The target is a peptidyl-prolyl cis-trans isomerase from Cryomorphaceae. The site spans one face of a long helix and a neighbouring patch of loops, strands and short helices.

Target sequence: MNWMTKSVLILASLALFSSSCESDVKKQPRTYTQEELLDANRKMVNSESDYIDEYISRNDWKMEKTATGLRYEIYHDTAGPSPTAEMIATVTYRAYLLDSTEVANTAMAGPQQFRIGRDAVISGLHEAVTLLSPGDSARFIMPAYLAYGLTGDKNIPSNAAIFYDLSLVNIQ

Starting minibinder, 69 residues: MLIEILEELQEEYGGSHSAFMIRAKKAAIEYLDENEEEGESEEEREEELRYLLYLASNQYYRFIARRNQ

The two are predicted to dock like this:
Amino acid sequence: MNWMTKSVLILASLALFSSSCESDVKKQPRTYTQEELLDANRKMVNSESDYIDEYISRNDWKMEKTATGLRYEIYHDTAGPSPTAEMIATVTYRAYLLDSTEVANTAMAGPQQFRIGRDAVISGLHEAVTLLSPGDSARFIMPAYLAYGLTGDKNIPSNAAIFYDLSLVNIQ
Amino acid sequence: MLIEILEELQEEYGGSHSAFMIRAKKAAIEYLDENEEEGESEEEREEELRYLLYLASNQYYRFIARRNQ
């Protein structure tokens, strides 16, 4: 006991362990400093970034990377204004995991509408439409933190990057 | 300090990953603006933003896991 302060959960990221709360039996689970957790975090981001960049290279695409890490390439470009927050975007798309598994397709369910900055769609889609004008078609790759994160979704595994082939149909 | 901000956002906006991440992105940008380092390049700032967004995304997952216990 004197050797270790065990019970202090310093950062919320410590909840990644099933934590906690144990006693005293064998050695306590290692707690991580904030800096150690940030270093591990940087490593994971860089590893995902490298994986995405290798995927782009294999497809011979020329994508730009935004400040958040979203990758995109507009392959059908139509002049016009881009939407901003509070506007409603209407999009069509096909979405895939990077192993080419299709996970969503608006051709079957119809176009998707959402209010930019408000509605519960992944943050990568909110950003993606601000890069486009109505009539544009583009490819996007969203790191998992811009998509579904560790939570995943029905057809989307934890920590999955998502590829979108997306068209912006309308803004209002 | 950022971790504390993320904890407050979880309590207020923890209903969905997307709702949380929209607010977390704004919070991360504000945090970087308030903690601007002298001589920091734009590229270094963008790398830090990506690290903060990944952290926020993981924080949301942990929050949901605790609620479902």

None of these binders has been made or tested; structures and outcomes alike are computed. Each design modifies the current lead, the best so far, beginning with this starting sequence.

## H17E and S57N

Does H17E with S57N weaken or strengthen predicted association with the target? It weakens it. Binder His17 hydrogen-bonds to the backbone of target Ala147 and rests against Tyr148, whereas glutamate only grazes them. Binder Asn57 still meets target Tyr145 as the pose shifts. The lost histidine contacts may be responsible, though neither swap is isolated.

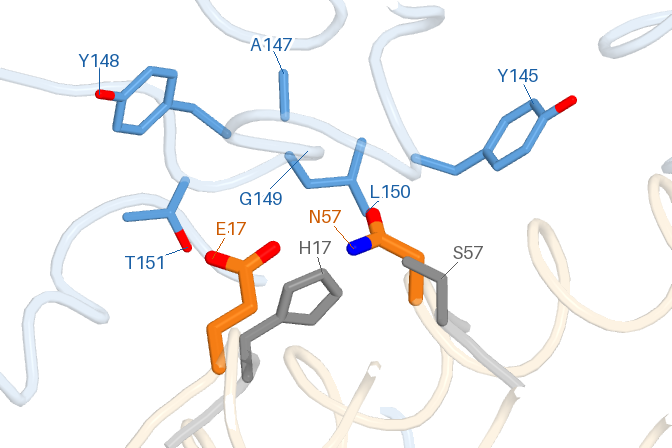
H17E and S57N near target Tyr145, Ala147 and Tyr148, with old side chains gray, new ones orange and target residues blue. In every panel, a dashed line is a polar contact in that particular model; some don't hold up in repeat predictions, and the text doesn't count them.

## L49F and L53Y

Would L49F with L53Y make a stronger or weaker candidate? Much weaker, the prediction suggests. On the binder's third helix, Leu49 covers target Ala67 and Thr68, while Leu53 spans target Thr68 and Tyr145. The variant cannot be placed reliably; perhaps aromatic rings crowd this patch.

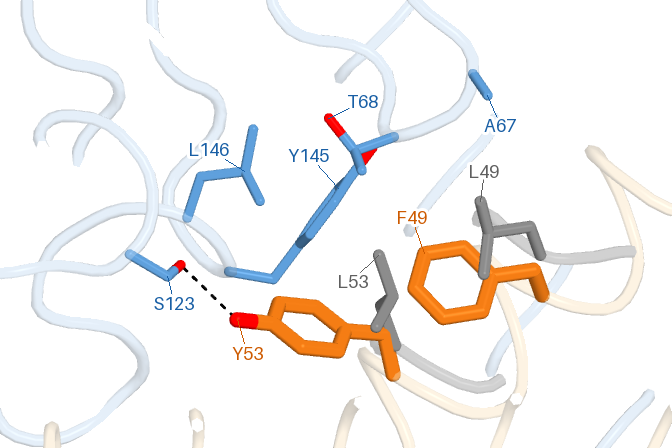
L49F and L53Y near target Ala67, Thr68 and Tyr145.

## S16R and S18K

What is your best estimate: does S16R with S18K strengthen, weaken or preserve binding? It weakens it greatly, by the computed estimate. Binder Ser16, in a loop, only brushes target Ala120, but binder Ser18 nestles against target Ala120 and Val121, hydrogen-bonding to the latter's backbone. No dependable pose emerges, possibly because long, positive side chains prevent that close approach.

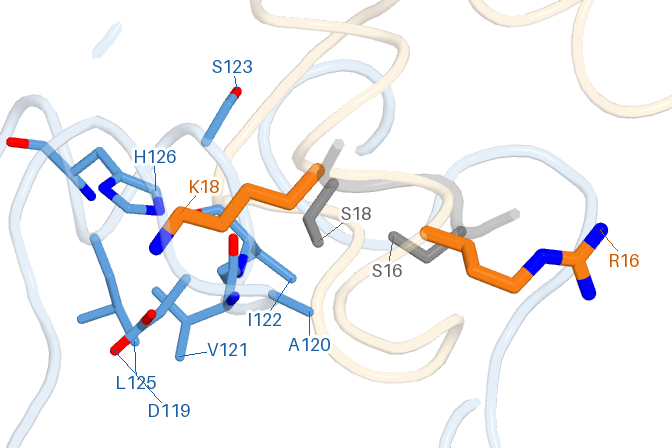
S16R and S18K, laid onto the earlier pose, near target Ala120 and Val121.

## L49I and L53E

Does L49I with L53E improve predicted binding? No, it makes it far worse. With both binder leucines around target Thr68 replaced, the placement becomes uncertain. Burying glutamate's charge could be costly, as could isoleucine's different branching.

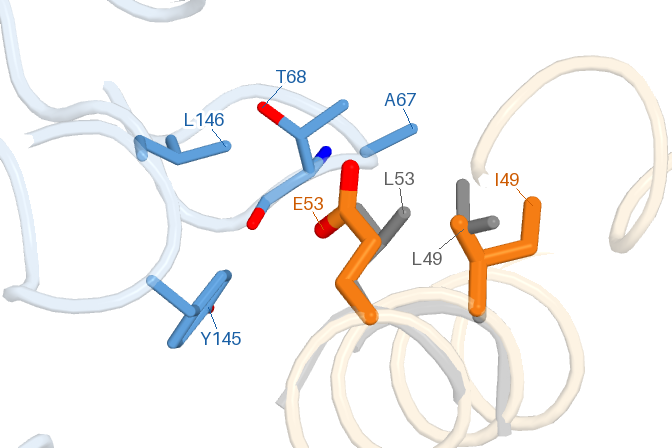
L49I and L53E, laid onto the earlier pose, near target Thr68 and Tyr145.

## S57L and Q59W

Does S57L with Q59W leave affinity intact? No, predicted affinity drops sharply. Binder Ser57 lies against target Tyr145, while binder Gln59 has no lasting partner. Leucine may fit poorly where serine sits, but without a trustworthy pose, either swap could be responsible.

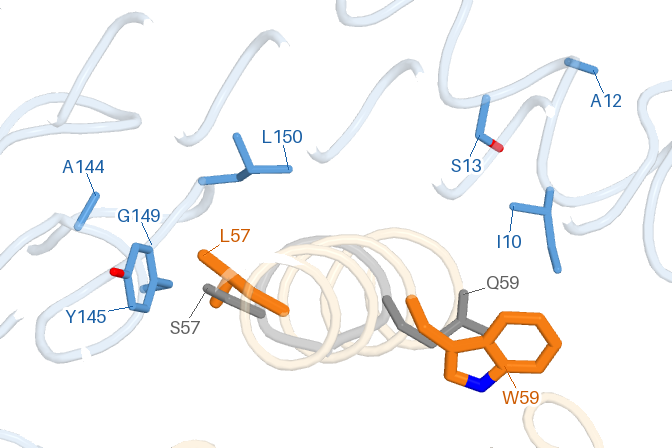
S57L and Q59W with target Tyr145, Gly149 and Leu150.

## L49K

As we decide what to keep, should L49K bind worse than the current lead? Yes, far worse, in the prediction. This swap alone leaves the binder without a convincing pose, suggesting that target Ala67 and Thr68 favor leucine's nonpolar surface over a charge.

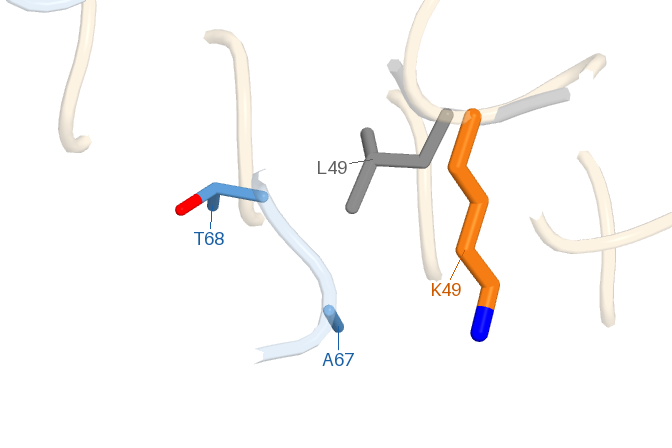
L49K beside target Ala67 and Thr68.

## Y51L

Does Y51L weaken or strengthen the modelled association? It strengthens it greatly. On the third helix, binder Tyr51 lies against target Arg42 and Val45 and hydrogen-bonds to Asn41 and Asn46. Leucine instead settles against target Asn41 and Arg42, and the shifted pose brings binder Leu55 onto that same asparagine. A smaller side chain may let the helices fit together better. This design becomes the current lead.

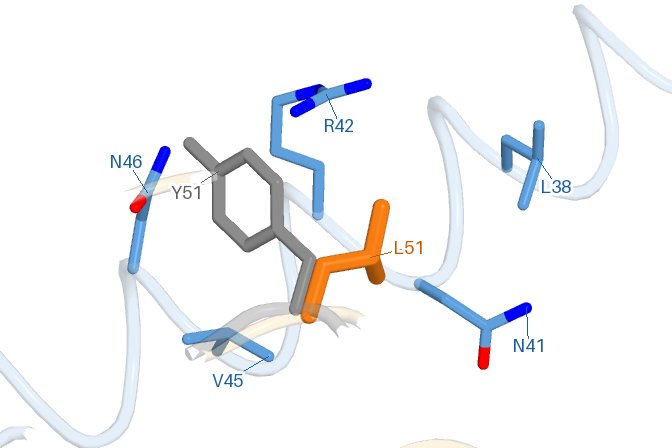
Y51L near target Asn41, Arg42, Val45 and Asn46.

## L2F and R50M

Would L2F with R50M be a stronger or weaker candidate? Neither; predicted binding seems equivalent. Binder Met50 keeps arginine's contact with target Thr68 and Gly69, losing hydrogen bonds to the Thr66 and Ala67 backbones but removing a like charge near Lys65. Binder Phe2, Ile3 and Tyr31 reach target Gln34, while some contacts with target Asn41 and Arg42 disappear. Gains and losses may cancel, and neither swap is kept.

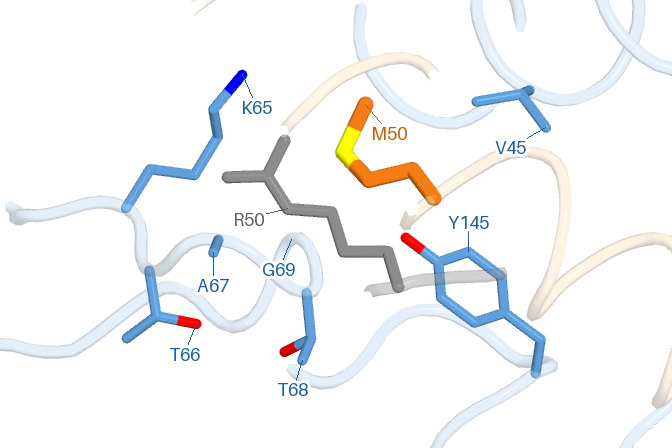
R50M near target Lys65, Thr68 and Gly69.

## L49H

Would you estimate that L49H strengthens, weakens or preserves binding? It weakens it severely, by this prediction. Histidine only skims target Ala67 and Thr68. The shifted binder gains a hydrogen bond from Ser18, but its Glu48 loses a salt bridge to target Arg42 and its Arg50 releases target Lys65 and Thr66. Leucine therefore seems to seat this stretch of helix.

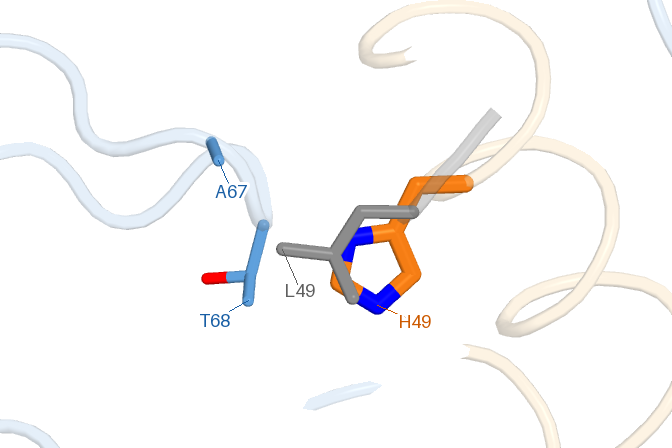
L49H beside target Ala67 and Thr68.

## M1D and L51Y

Does M1D with L51Y improve binding? No, predicted binding worsens. The restored binder Tyr51 regains target Val45 and Asn46 but gives up leucine's packing against Asn41. Binder Asp1 scarcely reaches target Gln34. The result agrees with the earlier preference for leucine, although M1D may contribute.

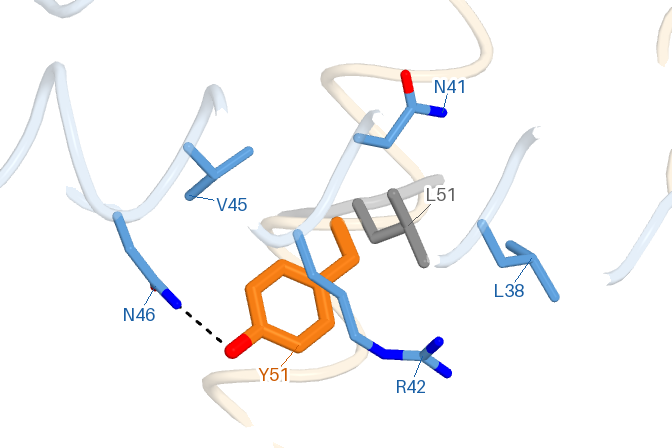
L51Y near target Arg42, Val45 and Asn46.

## M1I

Does M1I leave affinity intact? No, computed affinity falls. Neither methionine nor isoleucine at the binder's tip touches the target consistently, so the contacts do not explain this result.

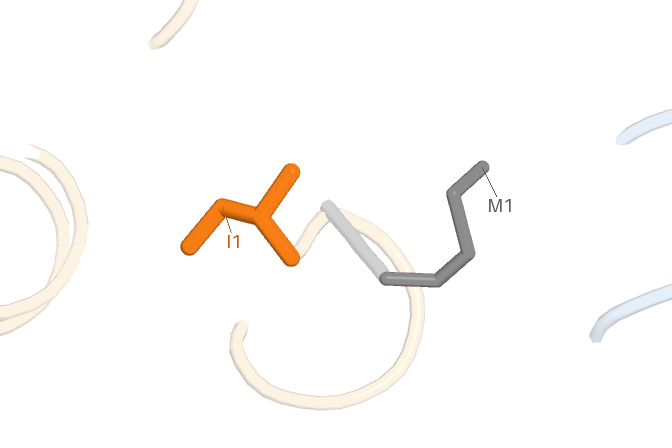
M1I, with the old binder laid onto the new pose and no target residue near enough to draw.

## S57H

Should we expect S57H to bind worse than the current lead? Yes, it is predicted to be much worse. Histidine extends beyond serine's partner, target Tyr145, to Tyr148 and Gly149. Meanwhile the pose moves, and binder His17 loses its hold on target Ala147 and Tyr148. The new ring apparently displaces useful contacts.

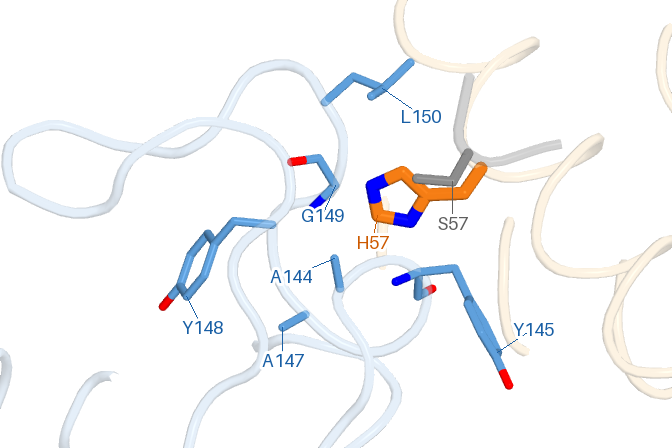
S57H near target Tyr145, Tyr148 and Gly149.

## L51E and L53I

Does L51E with L53I weaken or strengthen predicted association? It does neither appreciably. Binder Glu51 forms a salt bridge with target Arg42 as binder Glu48 loses its own. Binder Ile53 retains leucine's partners and adds target Leu146. The binder also gains contact with target Gln34 but loses its His17 hydrogen bond. These trades seem to balance, and the current lead stays.

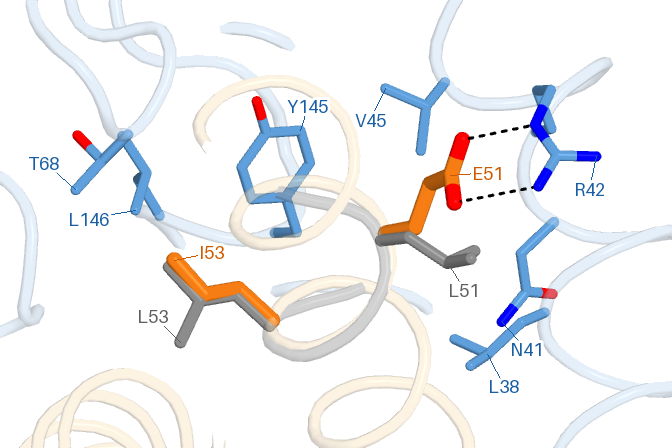
L51E and L53I near target Arg42, Thr68, Tyr145 and Leu146.

## L51V and Y54G

Would L51V with Y54G make a stronger or weaker candidate? Stronger, it seems from the prediction. Binder Val51 keeps target Asn41 and Arg42, while glycine surrenders most of binder Tyr54's packing against target Asn41, Met44, Val45 and Tyr145. The pose shifts: binder Leu2 and Ile3 form backbone hydrogen bonds to target Gln34, though binder Ser18 and Leu49 lose some packing. Less bulk may permit a better overall fit. Both swaps carry forward, with neither credited alone.

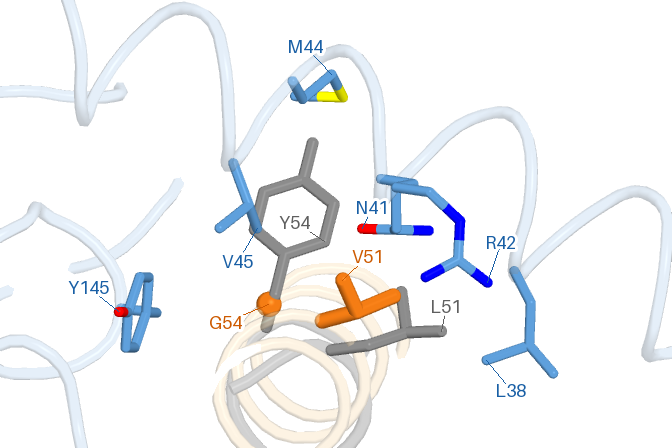
L51V and Y54G near target Asn41, Arg42, Val45 and Tyr145.

## E48H and L55K

What is your estimate for E48H with L55K: is binding strengthened, weakened or preserved? Greatly weakened, as computed. Binder Glu48 pairs with target Arg42, and binder Leu55 sits against target Leu37, Leu38 and Asn41. The variant has no reliable placement, plausibly because it removes a salt bridge and puts a charge beside leucines.

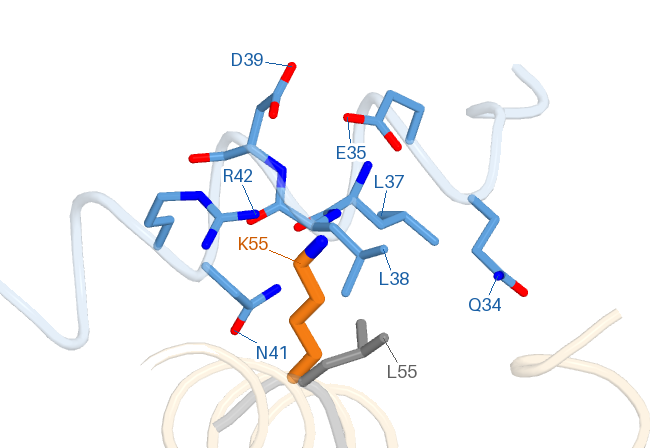
L55K, laid onto the earlier pose, near target Leu37, Leu38 and Asn41.

## A19Q and S57D

Does A19Q with S57D improve predicted binding? Yes. Where alanine has no stable contact, binder Gln19 reaches from the second helix to target Ala120 and hydrogen-bonds to the Arg118 backbone. Binder Asp57 keeps target Tyr145, adds Gly149 and hydrogen-bonds to the Leu150 backbone. Binder Ser18 and Leu49 recover packing, though the serine loses its hydrogen bond. Both new polar groups seem suited to exposed loop backbone, and the pair is kept.

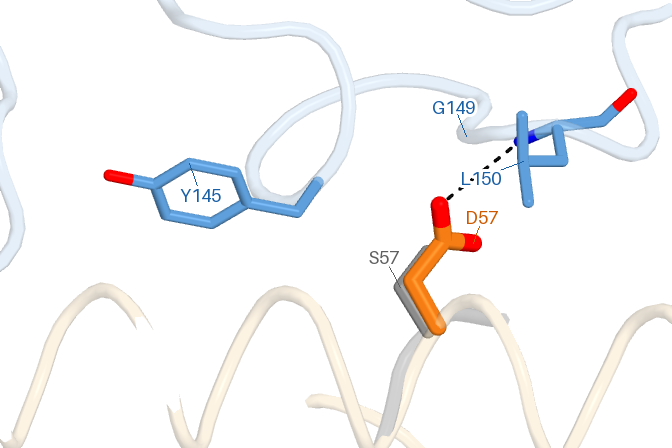
S57D near target Tyr145, Gly149 and Leu150.

## What the target wants

The best design overall carries A19Q, Y51V, Y54G and S57D, and is predicted to bind far better than the start.

Final sequence: MLIEILEELQEEYGGSHSQFMIRAKKAAIEYLDENEEEGESEEEREEELRVLLGLADNQYYRFIARRNQ

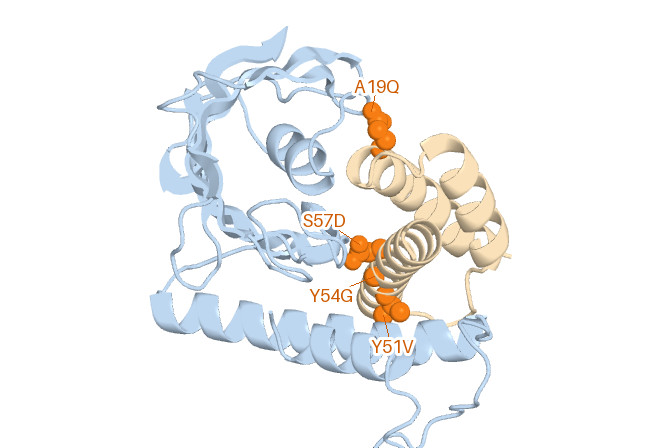
The final complex, with the target pale blue, the binder pale orange and side chains differing from the start as orange spheres.

The predictions favor an interface carried by the binder's third helix: leucine at 49 against target Ala67 and Thr68, aliphatic side chains at 53 and 55, and something smaller than tyrosine at 51, with valine working alongside glycine at 54. They also appear to favor an acidic partner for target Arg42.

Facing the target's loops, they favor keeping binder His17 and a small residue at 18, and pairing Gln19 with Asp57 to reach the target's backbone. They disfavor lysine or histidine at binder position 49, histidine at 57 and isoleucine at 1. Less certainly, since the evidence comes from paired swaps, they argue against rings at 49 and 53, leucine at 57, and charges at 18, 53 and 55.